# Changing a minibinder against D-alanyl-D-alanine carboxypeptidase

The surface that the binder covers on this bacterial D-alanyl-D-alanine carboxypeptidase consists of a β-strand, nearby helices and a short stretch of loop. All structures and binding effects here are model predictions, and experiments might show otherwise.

Target sequence: SIVWVLDQIQQTAGWDRVKAIFATGNEGTLAGLYKNYNGKIFAKTGTLSNTVALSGYLFTKSGKQLIFSVMVNAHQTSAGNIRKALENFVTAVIEG

Starting binder, 64 residues: LVVVIVVTGDGDIVARRLPPDDGDEEAIEQILKAAKPLLDPLLDGDVDNTTITVIIRDINDRLP

Backbone model:
């Protein structure tokens, strides 16, 4: 699974390389998103026909280090609405 | 620790921890609570055609 791949990447490359490769808050493909969470999320986005995906790494305020993958196959709503809903979900996880 | 959250075709939210562990119930509940804002805009639409898959792994609890 993609979580297993992300786990192997982190183990092989270490955090310095991961943080250089993956976008963080309000940067790159996350521009306009996660503005208060720079350094707390490092992720890649994906948008395909009827699918929005976000996968990467989270550093929670409680000190947990998490690998995550979210995939939304949504036919009835826009990719923008999905990205906003993902932002709400991911920031709640970071606050935890 | 891996937590998998699946929204079923009925609109139910199911979360499972793999492997089961008594010490993670509070973390699982927080993840479910965080999932509600993700689901609310999607649940106003056609939930039978929407699948949300969330996989979360805590790096500190890696298993072979």
């Amino acid at each position: 699974s993609i979580v297993w791949v992300l786990d192997q990447i982190q183990q092989t490359a270490g955090w310095d390389r991961v943080k250089a490769i993956f976008a963080t808050g309000n940067e790159g493909t996350l521009a306009g998103l996660y503005k208060n969470y720079n350094g707390k999320i490092f992720a890649k986005t994906g948008t395909l026909s009827n699918t929005v995906a976000l996968s990467g790494y989270l550093f929670t305020k409680s000190g947990k280090q998490l690998i995550f993958s979210v995939m939304v196959n949504a036919h009835q709503t826009s990719a923008g609405n999905i990205r906003k809903a993902l932002e709400n979900f991911v920031t709640a996880v970071i606050e935890g | 620790l891996v937590v998998v959250i699946v929204v079923t075709g009925d609109g139910d939210i199911v979360a499972r921890r793999l492997p089961p562990d008594d010490g993670d119930e509070e973390a699982i509940e927080q993840i479910l609570k965080a999932a509600k804002p993700l689901l609310d805009p999607l649940l106003d639409g056609d939930v039978d055609n929407t699948t949300i898959t969330v996989i979360i792994r805590d790096i500190n609890d890696r298993l072979p």

Each step changes the parent sequence, meaning the best binder so far, and is compared with it.

## Step 1: Ala34→Leu and Thr50→Val

Problem: The starting binder cannot be placed reliably on the target, so helix residue Ala34 and loop residue Thr50 have no known partners. Is predicted binding enhanced by Ala34→Leu with Thr50→Val?

Solution: No, it is essentially unaltered. Leu34 rests on target Phe89 and Ala92, and Val50 on target Ala74, but these nonpolar contacts apparently add too little. The parent stays.

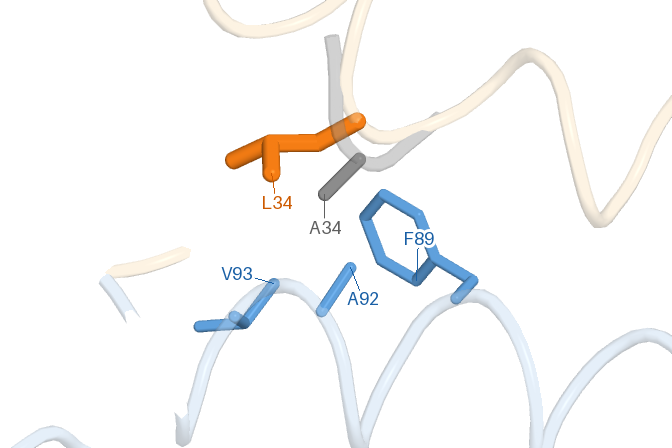
Ala34→Leu beside target Phe89, Ala92 and Val93, with the old side chain gray, the new one orange and target residues blue. Each close-up shows one of several predicted models, with close polar atoms joined by dashes; a bond that most other predictions lack is treated as absent in the text.

## Step 2: Asp46→Pro

Problem: Loop residue Asp46 likewise has no established contacts. Is Asp46→Pro expected to increase affinity?

Solution: No change is expected. Proline can stiffen a loop, but the binder's placement remains uncertain, and the parent is kept.

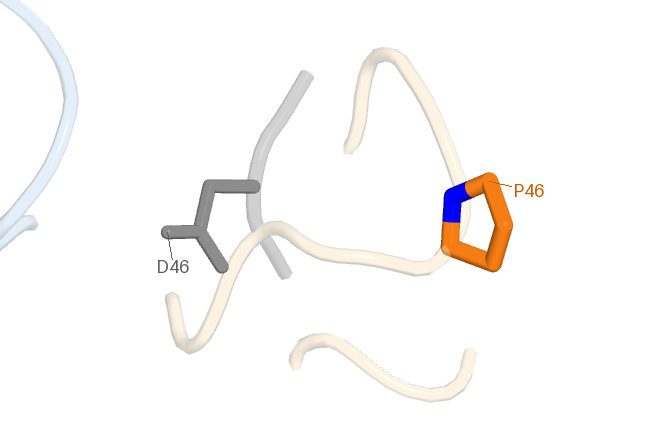
Asp46→Pro, with the old binder overlaid on the new pose and no target residue near enough to draw.

## Step 3: Ile55→Val

Problem: Ile55, in the binder's third strand, has no defined partner. Assess whether Ile55→Val is likely to gain or lose affinity.

Solution: Likely neither. Val55 touches target Val3 and forms a backbone hydrogen bond with target Ser69. Both isoleucine and valine suit strands, which may explain the tie. Ile55 stays.

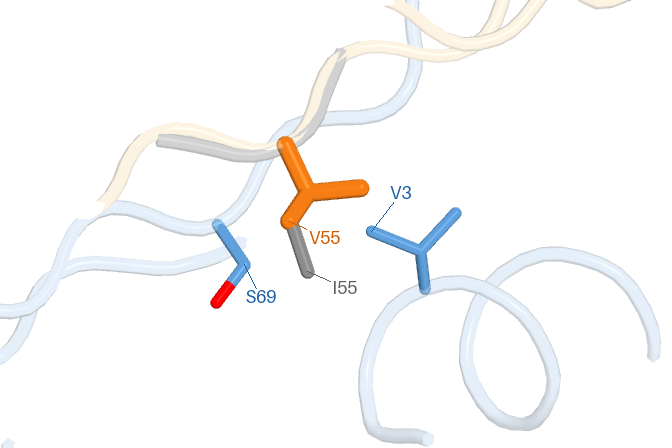
Ile55→Val with target Val3 and Ser69.

## Step 4: Arg62→His

Problem: Suppose someone swaps in Arg62→His, at a loop position whose contacts are still unknown. Would that be a predicted upgrade for binding?

Solution: No, more of a wash. The variant also lacks a dependable placement, leaving no contacts to interpret. Arg62 stays.

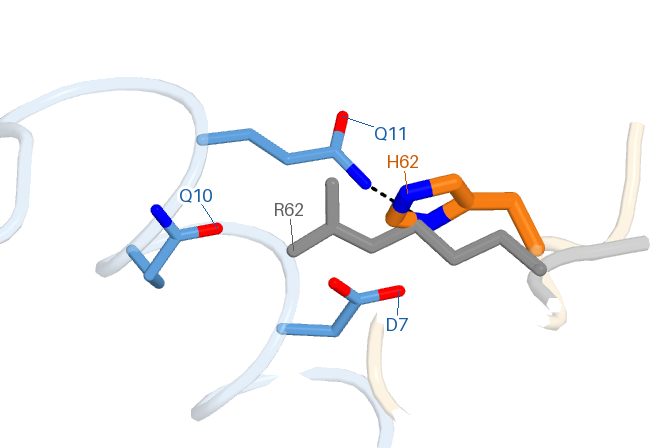
Arg62→His with target Asp7, Gln10 and Gln11.

## Step 5: Ala34→Leu and Leu38→Phe

Problem: These positions lie a helical turn apart, as yet without reliable contacts. Rank Ala34→Leu with Leu38→Phe against the parent: which is predicted to bind more strongly?

Solution: The variant appears stronger and becomes the parent. Leu34 lies against target Phe89, Ala92 and Val93, and Phe38 against target Val70, Ala85, Leu86 and Phe89. Larger side chains plausibly anchor the helix on this hydrophobic patch. Leu34 brought no gain in step 1, but Phe38 is never tested alone, so the credit belongs to the pair.

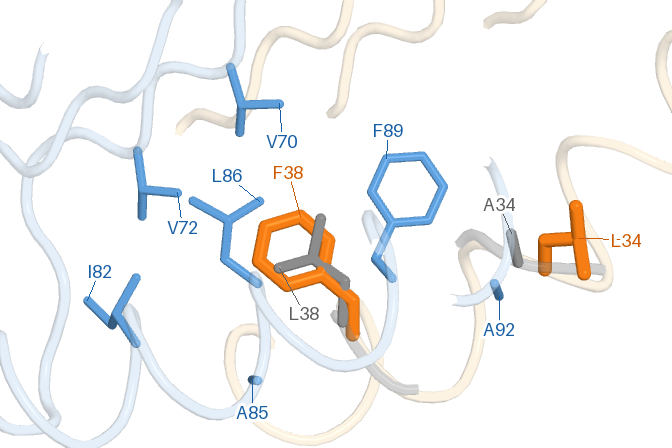
Leu38→Phe and Ala34→Leu among target residues including Val70, Ala85, Leu86, Phe89 and Ala92.

## Step 6: Val54→Tyr

Problem: Val54, on the binder's third strand, sits against target Val70 and Phe89. Is modelled binding enhanced by Val54→Tyr?

Solution: No, it is greatly diminished, and the binder no longer docks convincingly. Tyrosine is probably too bulky for a space that Phe38 also borders. Val54 stays.

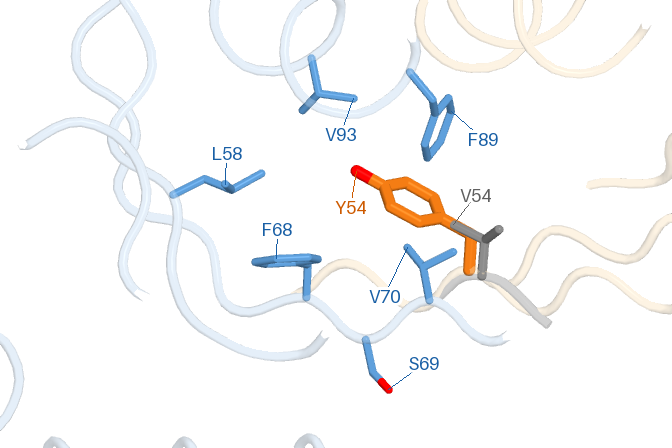
Val54→Tyr among target residues including Phe68, Val70, Phe89 and Val93.

## Step 7: Arg57→Tyr

Problem: Strand residue Arg57 touches target Val3, forms a salt bridge with target Asp7 and pairs its backbone with target Ile67. Is Arg57→Tyr expected to increase affinity?

Solution: Yes, an increase is expected, and Tyr57 is carried forward. It keeps the backbone bond, lies against target Val3, Asp7 and Ile67, and hydrogen-bonds to Asp7. The ring seems to cover more nonpolar surface while its hydroxyl still serves the acid.

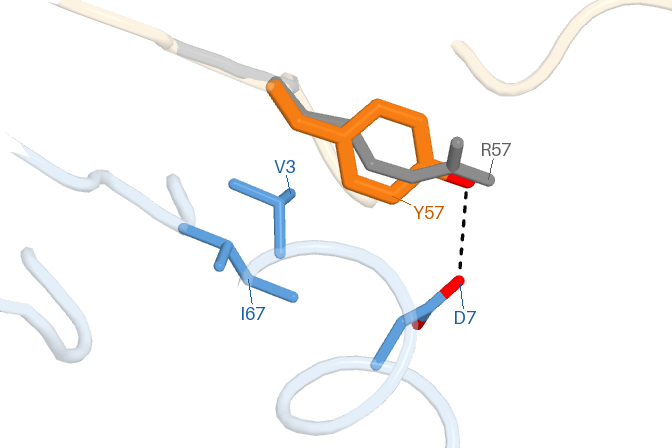
Arg57→Tyr with target Val3, Asp7 and Ile67.

## Step 8: Asp46→Pro

Problem: In the current parent, Asp46 just grazes target Gln76. Assess whether Asp46→Pro is now likely to gain or lose affinity.

Solution: Likely neither; affinity probably holds. Pro46 is just as marginal, although binder Asp48 gains a backbone hydrogen bond to target Gln76. This loop may be too peripheral to matter much. Asp46 stays.

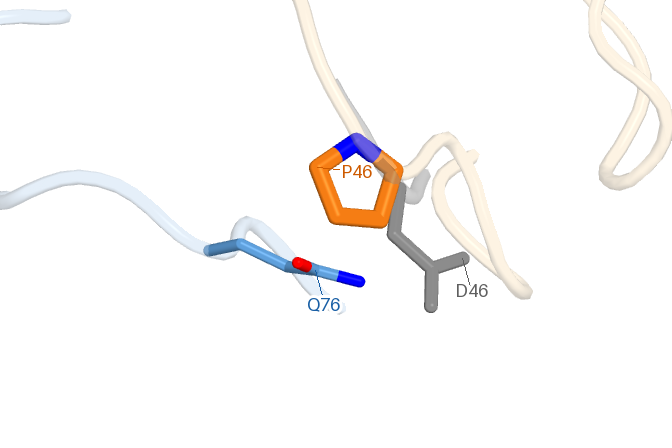
Asp46→Pro with target Gln76.

## Step 9: Ala35→Trp

Problem: Helix residue Ala35 rests on target Phe89. Would swapping in Ala35→Trp be a predicted upgrade for binding?

Solution: No, a downgrade. Trp35 reaches target Phe89 and Val93, and binder Asp46 and Ile56 gain contacts. However, Leu34 loses target Phe89 and Val93, and Phe38 loses target Val70, suggesting that the large ring dislodges its neighbors. Ala35 stays.

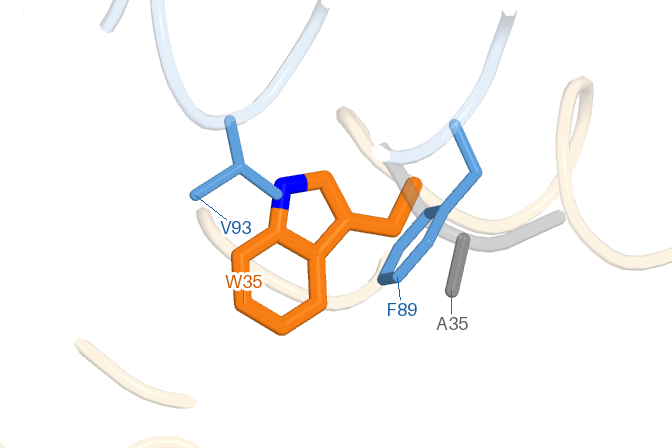
Ala35→Trp with target Phe89 and Val93.

## Step 10: Leu34→Met and Ile56→Val

Problem: Helix residue Leu34 contacts target Phe89, Ala92 and Val93, and strand residue Ile56 contacts target Leu66. Rank Leu34→Met with Ile56→Val against the parent.

Solution: The parent is predicted to bind more strongly and is kept. Met34 retains only target Val93, while Val56 still meets target Leu66. Looser packing is a plausible cause, though neither change is isolated.

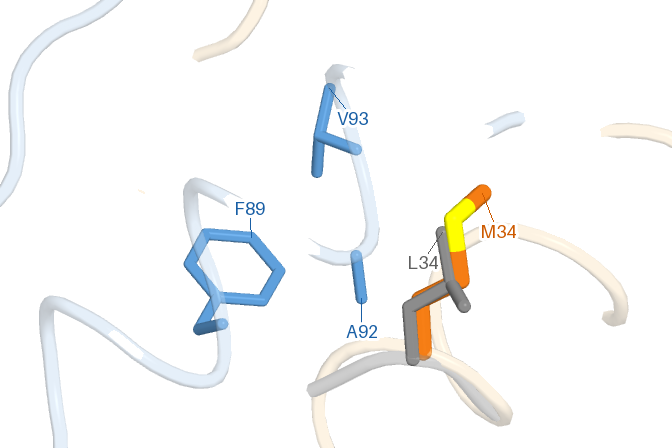
Leu34→Met with target Phe89, Ala92 and Val93.

## Step 11: Ile59→Leu

Problem: Ile59, just past the third strand, nestles against target Trp15, Gln65 and Ile67, with a backbone hydrogen bond to Gln65. Is predicted binding enhanced by Ile59→Leu?

Solution: Yes, greatly enhanced, and Leu59 joins the parent. Its partners are the same, so the contacts do not explain the gain. Leucine branches farther from the backbone and may fit this largely nonpolar site better.

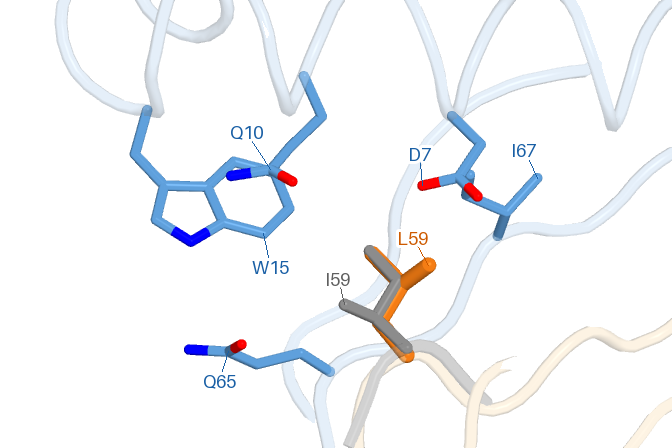
Ile59→Leu among target residues including Trp15, Gln65 and Ile67.

## Step 12: Leu42→Asn and Asn60→Ala

Problem: Helix residue Leu42 touches target Val72 and Ile82, and loop residue Asn60 hydrogen-bonds to the backbone of target Gln65. Is Leu42→Asn with Asn60→Ala expected to increase affinity?

Solution: No; a large decrease is expected, with no trustworthy docking left. Asn42 brings a polar group to a greasy site, and Ala60 lacks a hydrogen-bonding side chain. Either or both could be responsible, and neither is kept.

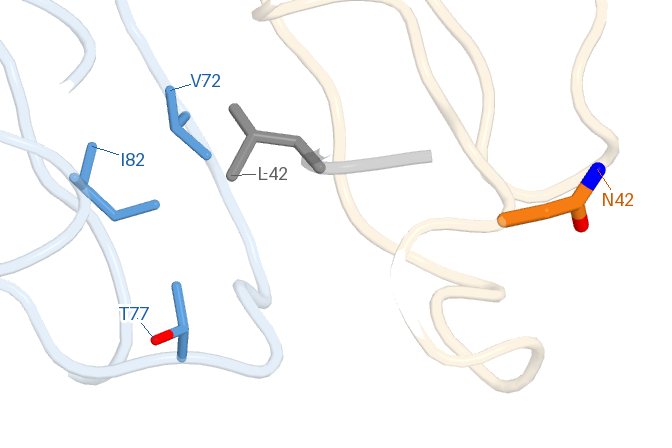
Leu42→Asn with target Val72, Thr77 and Ile82, the variant overlaid on the earlier design's pose.

## Step 13: Thr53→Asp

Problem: Strand residue Thr53 pairs its backbone with target Met71. Assess whether Thr53→Asp is likely to gain or lose affinity.

Solution: It is likely to lose affinity, so Thr53 stays. The backbone bond survives, Phe38 gains target Val72, and Thr51 gains a hydrogen bond to target Asn73. The contacts thus leave the loss unexplained; aspartate's weaker preference for strands may matter.

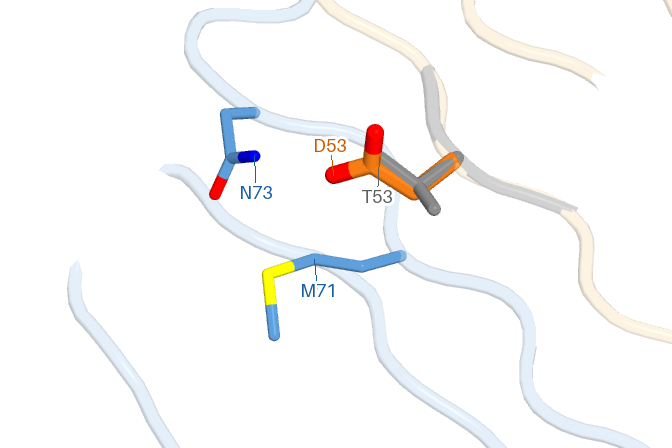
Thr53→Asp with target Met71 and Asn73.

## Step 14: Thr53→His

Problem: Suppose someone instead swaps in Thr53→His at this position paired with target Met71. Would that be a predicted upgrade?

Solution: No, a downgrade, and Thr53 remains. The pairing persists, but Tyr57 loses its hydrogen bond to target Asp7. Histidine and aspartate both lack threonine's β-branching, which may steady the strand.

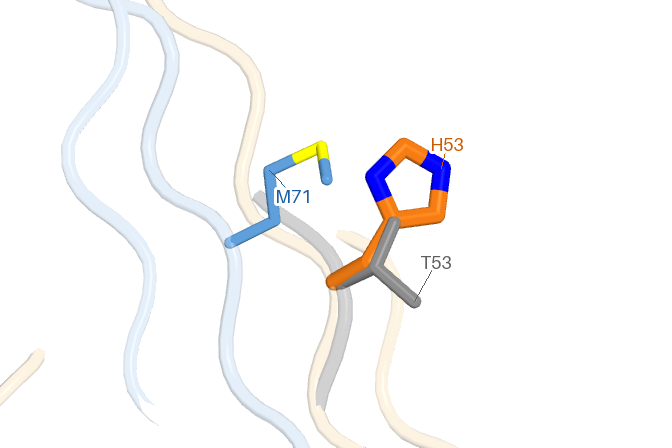
Thr53→His with target Met71.

## Step 15: Leu59→Glu

Problem: Leu59 lies against target Trp15, Gln65 and Ile67 and shares a backbone bond with Gln65. Rank Leu59→Glu against the parent.

Solution: The parent is predicted to bind far more strongly and is kept. The variant has no reliable placement, probably because a carboxylate is costly to bury in this nonpolar site near target Asp7.

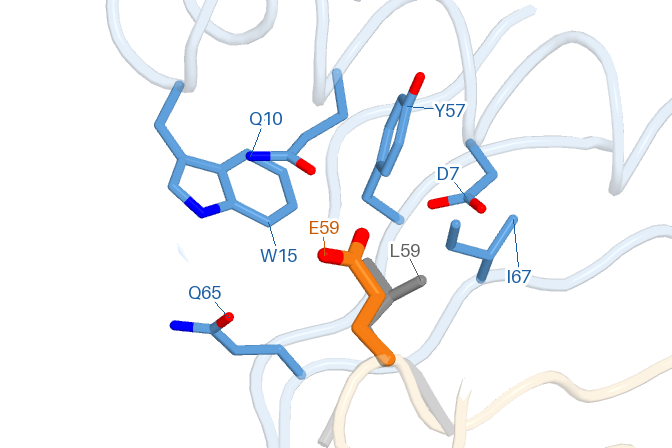
Leu59→Glu among target residues including Asp7, Trp15, Gln65 and Ile67.

## Step 16: Pro41→Glu

Problem: Helix residue Pro41 makes no lasting contact with the target. Is computed binding enhanced by Pro41→Glu?

Solution: Yes, enhanced, and Glu41 is adopted. It only brushes target Ala85, while Asp46 settles against target Gln76 and Thr50 loses a hydrogen bond to the backbone of target Ala74. These shifts explain little. Removing proline may instead steady the helix carrying Phe38 and Leu42.

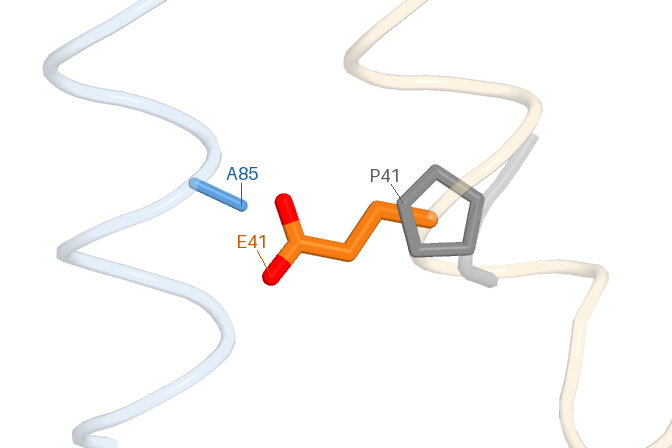
Pro41→Glu with target Ala85.

## Step 17: Asp48→Gly

Problem: Loop residue Asp48 has no persistent target partner. Is Asp48→Gly expected to increase affinity?

Solution: No change is expected. Gly48 also stays clear, and Asp46 loses its contact with target Gln76 at no apparent cost. The parent stands.

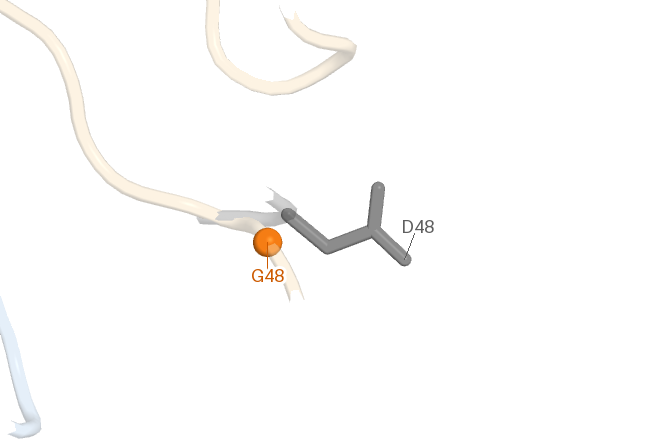
Asp48→Gly, with no target residue near enough to draw.

## The resulting binder and what the target wants

The best design comes from step 16 and carries Ala34→Leu, Leu38→Phe, Pro41→Glu, Arg57→Tyr and Ile59→Leu. It has a confidently modelled interface and is predicted to bind far better than the start.

Final sequence: LVVVIVVTGDGDIVARRLPPDDGDEEAIEQILKLAKPFLDELLDGDVDNTTITVIIYDLNDRLP

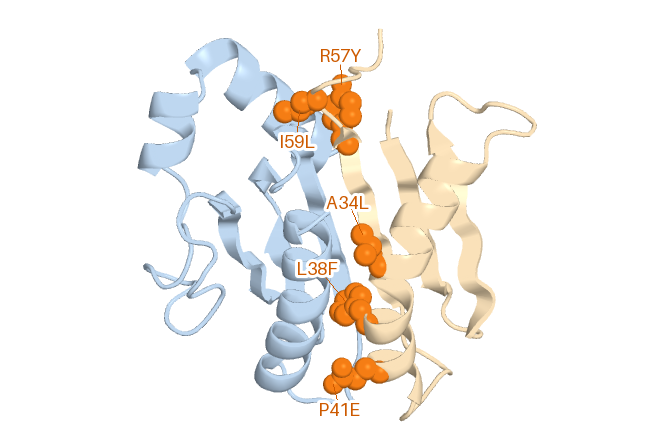
The whole final complex, target pale blue and binder pale orange, with side chains that differ from the start as orange spheres.

The predictions favor a binder strand whose backbone pairs with the target's, from Thr51 opposite target Asn73 to Leu59 opposite target Gln65. Along it, they favor β-branched Thr53, compact Val54, and Tyr57, with a ring for target Val3 and Ile67 and a hydroxyl for target Asp7. Position 59 does best with leucine against target Trp15. Beyond it, Asn60 bonds to the backbone of target Gln65, and Arg62 forms a salt bridge with target Asp7.

On the binder's helix, the predictions favor hydrophobic Leu34, Phe38 and Leu42 over the target patch around Val70, Ile82, Phe89 and Val93, with small Ala35 and glutamate rather than proline at 41. Loop positions 46 and 48 appear tolerant. The predictions argue against bulky rings at 35 or 54, aspartate or histidine at 53, a negative charge at 59, and giving up Leu42 and Asn60 together.